A methionine on one of the target's helices sat at the heart of this site, with hydrophobic neighbors beside it and acidic residues around the rim. The target was a carrier domain-containing protein from Streptomyces, and its partner was a 79-residue minibinder. Nothing here was measured: every structure and every effect on binding is a prediction.

Target sequence: MADITVQDFDEATLADLVHEYFQVPRDQLHAVATLDELGLDSLALMELMVVLEERSGMELLDRLKDLSLVSTLRDAAQVIKEAVDASARKAVVSHPAGLPNPAA

Starting binder sequence: PSEAIVARATYATMRHFVREGGVSPRQARIPMFRILAAMGLTLDGLRPPPEYFEPLSGEDERILRRMAAFFRRELRRLA

Predicted complex (target, then binder):
């Protein structure tokens, strides 16, 4: 089963998810293949977004709205990585420790 | 309802049942398609493969009924 972590998300991790959840043969899962070309439709894309939120434990919906069926595996993986990184950073930053130095 | 409203209600329904309703993401997709089809609704980019039309299990039929009730409420809320 593919694990999603902030530091490890990449196109290979996304390819594993697509293989496992949508039964796409691994020989079709290359970096420049679009989600549409891999056979995903709009409901499958919604399922993928729900899976990403479930596996990460993070609130990703607003940050995942840039995913589309015309995204390549590489581009989609980058969007997901950025969404996870931003969510992790927001959770830390919401507790400012002090004014002079951390405020910069 | 507009296509944008249908899409928003669809996502909200799938997410709700995965997060809180004990439905796996894989279990939500086909019942959601059947709800849309039964209501004469569609989504941009929907390309139903043959398995979307296969008979549902009894468990999937129960999931469908729960999701349909939620989806109808979401459509009204968003309209």
């Amino acid at each position: 089963m593919a694990d999603i972590t902030v530091q490890d998300f990449d196109e290979a991790t996304l390819a594993d998810l697509v293989h496992e959840y949508f039964q796409v043969p691994r020989d079709q899962l290359h970096a420049v293949a679009t989600l549409d070309e891999l056979g995903l439709d709009s409901l499958a894309l919604m399922e993928l977004m729900v899976v990403l939120e479930e596996r990460s434990g993070m609130e990703l919906l607003d940050r995942l709205k840039d995913l589309s069926l015309v995204s390549t595996l590489r581009d989609a993986a980058q969007v997901i990585k950025e969404a996870v990184d931003a969510s992790a950073r927001k959770a830390v930053v919401s507790h400012p420790a002090g004014l002079p130095n951390p405020a910069a | 309802p507009s296509e944008a409203i249908v899409a928003r209600a669809t996502y909200a329904t799938m997410r709700h049942f995965v997060r809180e309703g004990g439905v796996s993401p894989r279990q939500a997709r086909i019942p959601m398609f059947r709800i849309l089809a039964a209501m004469g609704l569609t989504l941009d980019g929907l390309r139903p493969p043959p398995e979307y039309f296969e008979p549902l299990s009894g468990e999937d039929e129960r999931i469908l009924r729960r999701m349909a009730a939620f989806f109808r409420r979401e459509l009204r809320r968003l309209a």

That methionine, target M46, was met by T10, Y11 and M14 from the binder's first helix. The second helix lay across target L43 and E47, and the following loop ran along target D41 and S42. Keep in mind that both chains had a leucine at position 43.

## R29M in helix 2

The first variant carried R29M, and its predicted affinity was far lower than that of the start. The binder's arginine had rested against target F22, L43 and A44 while forming a salt bridge with E47. With methionine, the binder could not be placed reliably on the target, so we cannot say which contacts mattered. The start remained the running best.

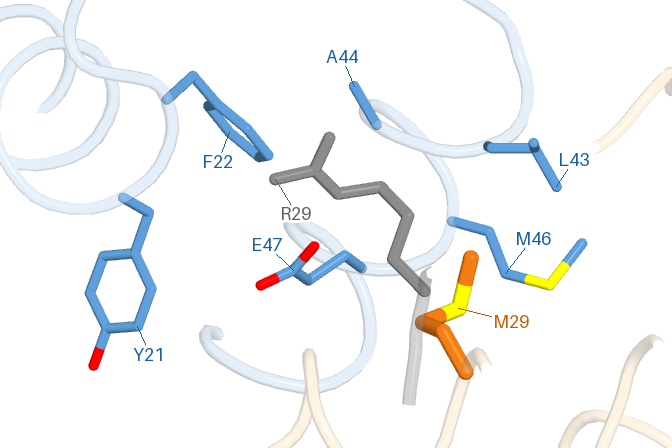
R29M near target F22, L43, A44 and E47, with the old side chain in gray, the new one in orange and target residues in blue. Throughout, dashed lines are the polar contacts of just the one model drawn; the text goes by what most predictions agree on, which may be fewer bonds.

## L43T in the loop

Predicted binding was reduced by L43T. The binder's leucine had nestled against target L43 and M46, whereas threonine found no lasting contact. The backbones of binder D44 and L46 also lost their hydrogen bonds to target S42, which suggests that the leucine helped seat the loop.

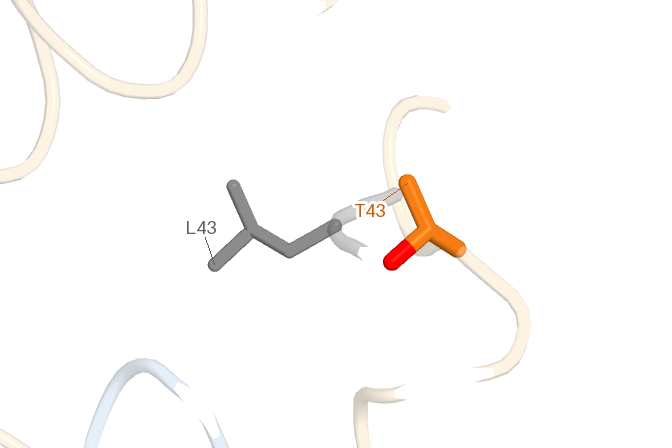
L43T, with the old binder superimposed on the new pose.

## Y11E in helix 1

The calculation disfavored Y11E. Tyrosine had spanned target M46, M49, V50 and L61, and glutamate retained only M46 and L61. A smaller, charged side chain was probably a poor cover for this hydrophobic patch, especially on an acidic target.

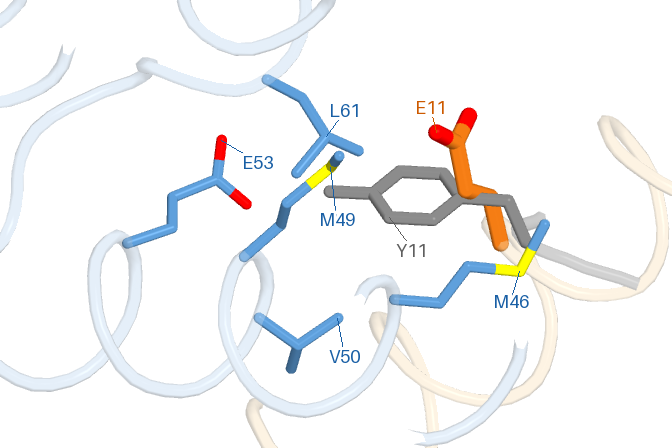
Y11E among target M46, M49, V50, E53 and L61.

## A7L in helix 1

With A7L, predicted binding was essentially unchanged. Leucine pressed against target M46, which alanine had only grazed. Binder Y11 also reached target L64 and binder R26 paired with target E47, but binder T10, P25 and R29 each gave up some packing. Gains and losses may have cancelled, and the swap was not kept.

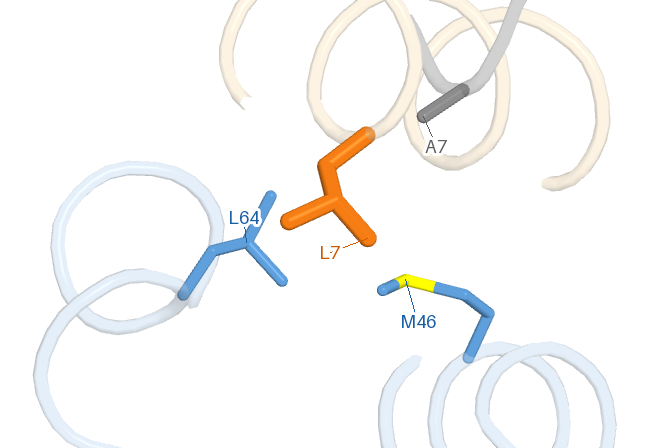
A7L beside target M46 and L64.

## P49Q in the loop

P49Q was predicted to improve binding, and this variant became the running best. Proline had only brushed target D41, and glutamate made similarly faint contact with G39 and D41, so the contacts hardly explain the gain. Perhaps removing proline's constraint on the backbone let the loop settle more comfortably.

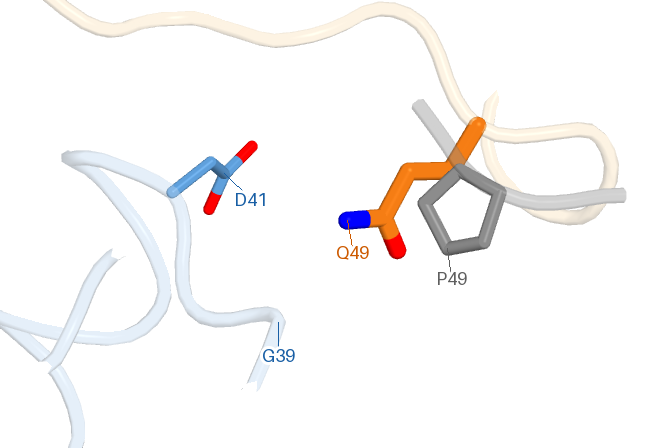
P49Q next to target G39 and D41.

## L43I in the loop

Added to P49Q, L43I left predicted affinity about where it was. Isoleucine preserved the contacts with target L43 and M46 and added S42, while binder R47 traded its salt bridge with target D36 for a hydrogen bond to that residue's backbone. Either bulky aliphatic side chain seemed to serve, and leucine stayed.

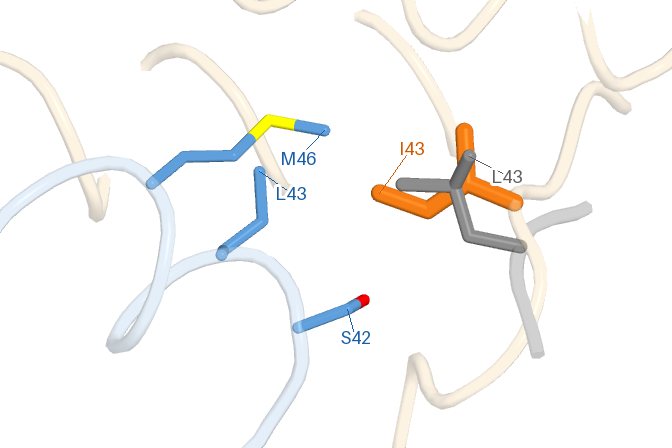
L43I with target S42, L43 and M46.

## T10I in helix 1

The calculation was indifferent to T10I. Both side chains lay against target M46, and the only new interaction was a salt bridge elsewhere, between binder R19 and target E54. Extra hydrophobicity apparently bought little here, and threonine was retained.

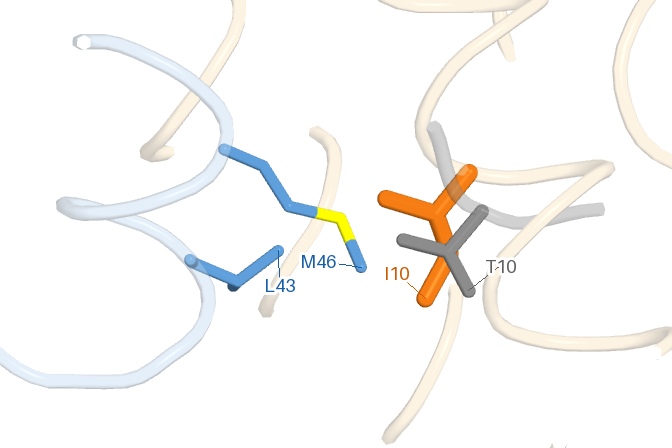
T10I alongside target L43 and M46.

## R29N in helix 2

Predicted affinity was lower with R29N. In the running best, the arginine touched target L43 and A44 and paired with E47. Asparagine held on to L43 alone, and a new contact between binder Y52 and target L43 did not compensate. A short polar amide may have been ill suited to this partly hydrophobic spot.

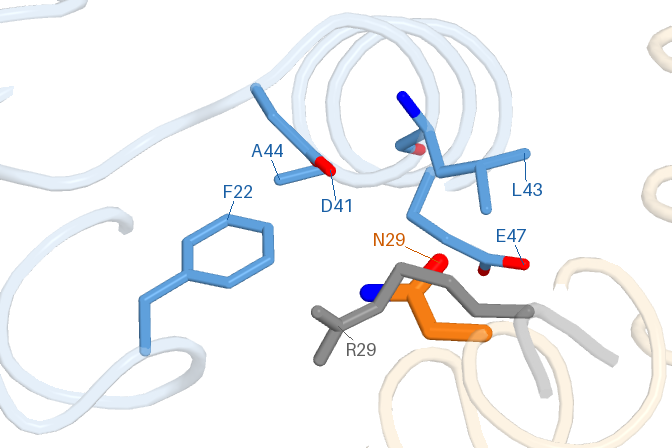
R29N near target F22, D41, L43, A44 and E47.

## R29V in helix 2

R29V left predicted binding roughly unchanged and was not carried forward. Valine leaned on target E47 but could form no salt bridge, so that ion pair was evidently dispensable. Nonpolar packing may have stood in for it, although hydrophobicity alone cannot be the rule, given how poorly methionine fared in the starting design.

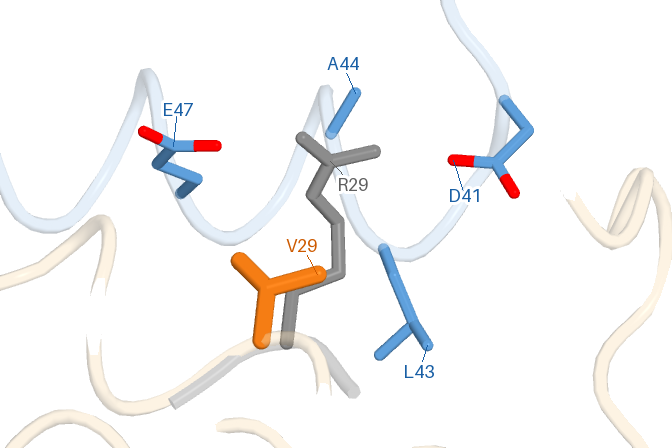
R29V with target D41, L43, A44 and E47.

## L43P in the loop

The swap L43P was predicted to impair binding. Proline gave up the leucine's hold on target L43 and M46 and merely skimmed S42. Binder M32 also came away from target L43, and the backbone of binder L46 lost its hydrogen bond to target S42. As with threonine, losing the larger hydrophobic side chain seemed to loosen its surroundings.

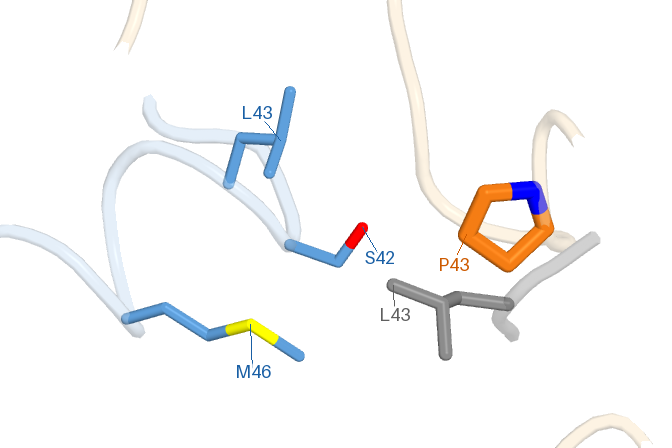
L43P beside target S42, L43 and M46.

## R15D in helix 1

Reversing a charge with R15D reduced predicted binding. In the running best, the arginine formed salt bridges with target E53 and E59. Aspartate instead brought a negative charge close to E53, plausibly turning attraction into repulsion.

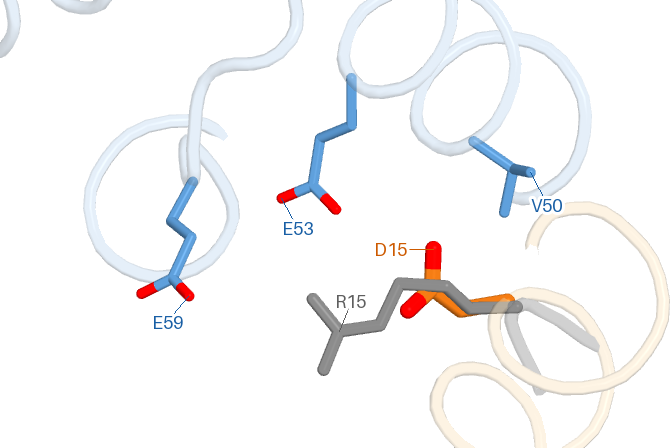
R15D near target V50, E53 and E59.

## Y11F in helix 1

Predicted affinity was higher with Y11F, making Y11F/P49Q the running best. Dropping the hydroxyl cost a hydrogen bond to target E53, yet the ring kept its packing against M46, M49, V50, E53 and L61 and extended it to L60 and L64. A fully nonpolar ring probably fitted this patch better. Elsewhere, binder R8 and Y52 picked up target L61 and L43 respectively, and binder R19 paired with target E59, while binder D44 lost its backbone hydrogen bond to target S42.

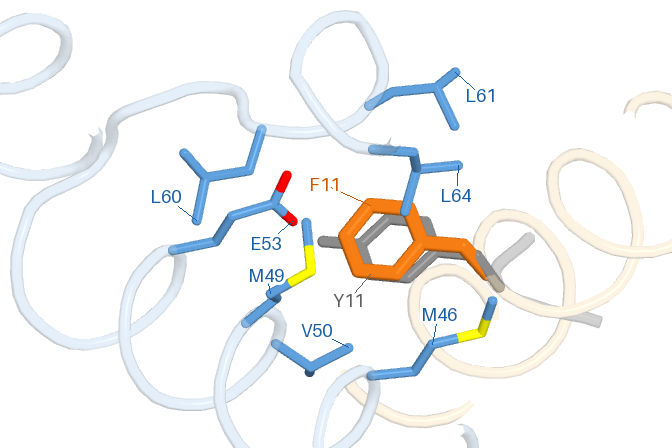
Y11F among target M46, M49, V50, E53, L60, L61 and L64.

## D44E in the loop

D44E made no appreciable difference to predicted binding and was set aside. Aspartate and glutamate each made only glancing contact with target S42. Where this position had formed a hydrogen bond in earlier variants, it had used its backbone, so a longer side chain presumably had little to offer.

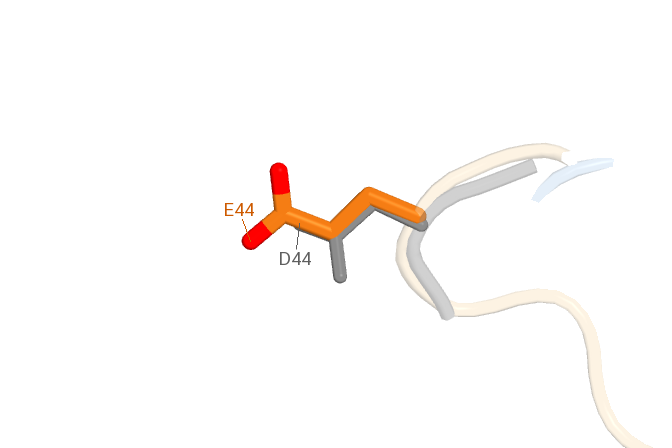
D44E on the binder.

## G45R in the loop

G45R was disfavored by the calculation. The hydrogen bond between its backbone and that of target S42 survived, and arginine reached target L69. Binder R29 and D44 regained contacts with target F22 and S42, but binder R8 lost target L61 and D62, and binder F11 lost target L60. Glycine may have allowed a loop shape that arginine strained, though the contacts do not settle the matter.

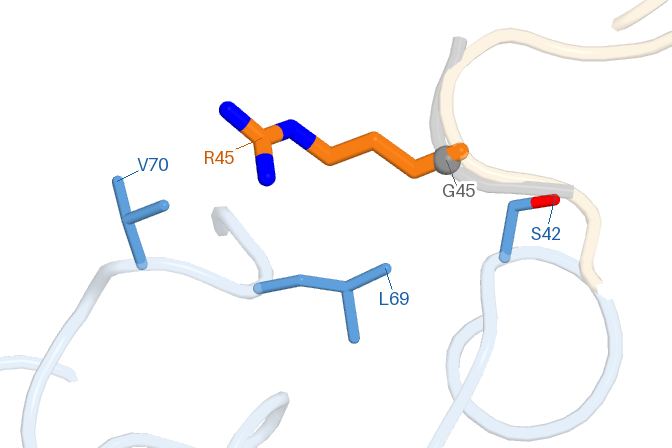
G45R with target S42, L69 and V70.

## P31L in helix 2

The calculation favored P31L, and the running best became Y11F/P31L/P49Q. Neither side chain made sustained contact with the target. Binder D44 recovered its backbone hydrogen bond to target S42, while binder F11 lost target L60 and L64 and binder R15 lost its pairing with target E59. Those shifts offer no clear explanation. Since proline disrupts helical hydrogen bonding, leucine may have steadied the binder's own helix.

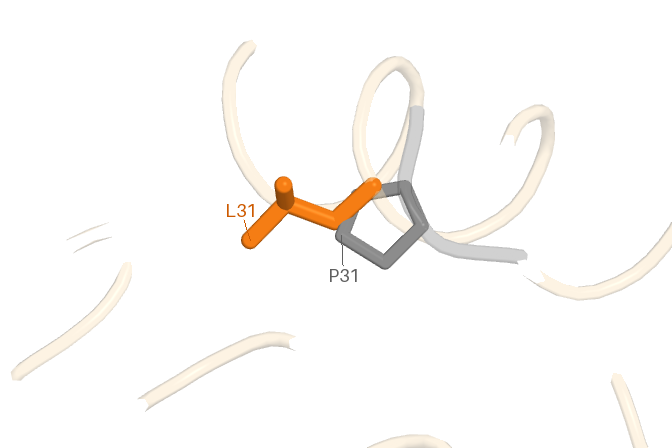
P31L on the binder.

## R15Y in helix 1

With R15Y, predicted affinity was lower. Tyrosine lay against target V50, E53 and E54, but the arginine's salt bridge to E53 disappeared, as did the one from binder R19 to the same glutamate. Taken with R15D, this suggests that positive charge mattered more here than added packing.

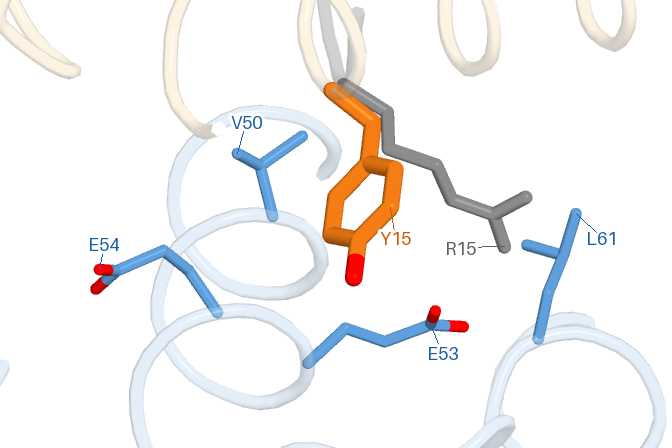
R15Y near target V50, E53, E54 and L61.

## A12L in helix 1

Predicted binding stayed about level with A12L, and the swap was not adopted. Leucine reached target L61, where alanine had had no consistent partner, and binder F11 regained target L60 and L64. Meanwhile binder Q49 lost a hydrogen bond to the backbone of target G39. As with A7L, extra contact brought no evident net benefit.

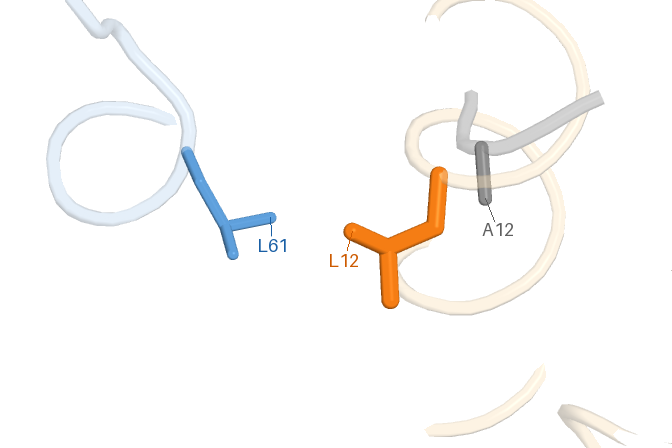
A12L next to target L61.

## The best design and what the target favors

The best design overall was Y11F/P31L/P49Q, with a predicted affinity far higher than that of the start and a confidently modelled interface.

Final binder sequence: PSEAIVARATFATMRHFVREGGVSPRQARILMFRILAAMGLTLDGLRPQPEYFEPLSGEDERILRRMAAFFRRELRRLA

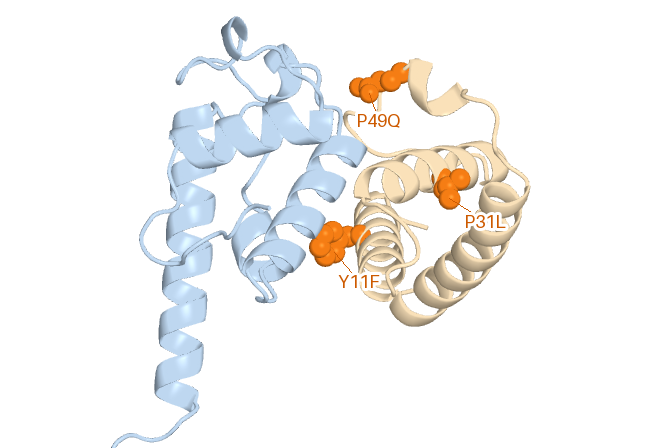
The whole final complex, with the target in pale blue, the binder in pale orange and the side chains of Y11F/P31L/P49Q as orange spheres.

So what did this target want from a binder? On helix 1, the predictions favored a nonpolar aromatic ring at position 11, covering target M46, M49, V50 and L61, with binder T10, M14 and V18 packing nearby. They also favored positive charge at binder position 15, which joined R19 in facing the acidic rim around target E53.

On helix 2, binder R29, M32, F33 and L36 gathered around target L43. Arginine or valine was acceptable at position 29, and leucine was preferred to proline at position 31, away from the interface. In the binder's loop, the calculation favored leucine or isoleucine at 43, glycine at 45 and glutamine over proline at 49, with the backbone hydrogen-bonded to target D41 and S42.

The predictions argued against acidic residues at binder positions 11 and 15, tyrosine at 15, methionine or asparagine at 29, threonine or proline at 43, and arginine at 45. Extra hydrophobic bulk at binder positions 7, 10 and 12 was tolerated but brought no predicted gain.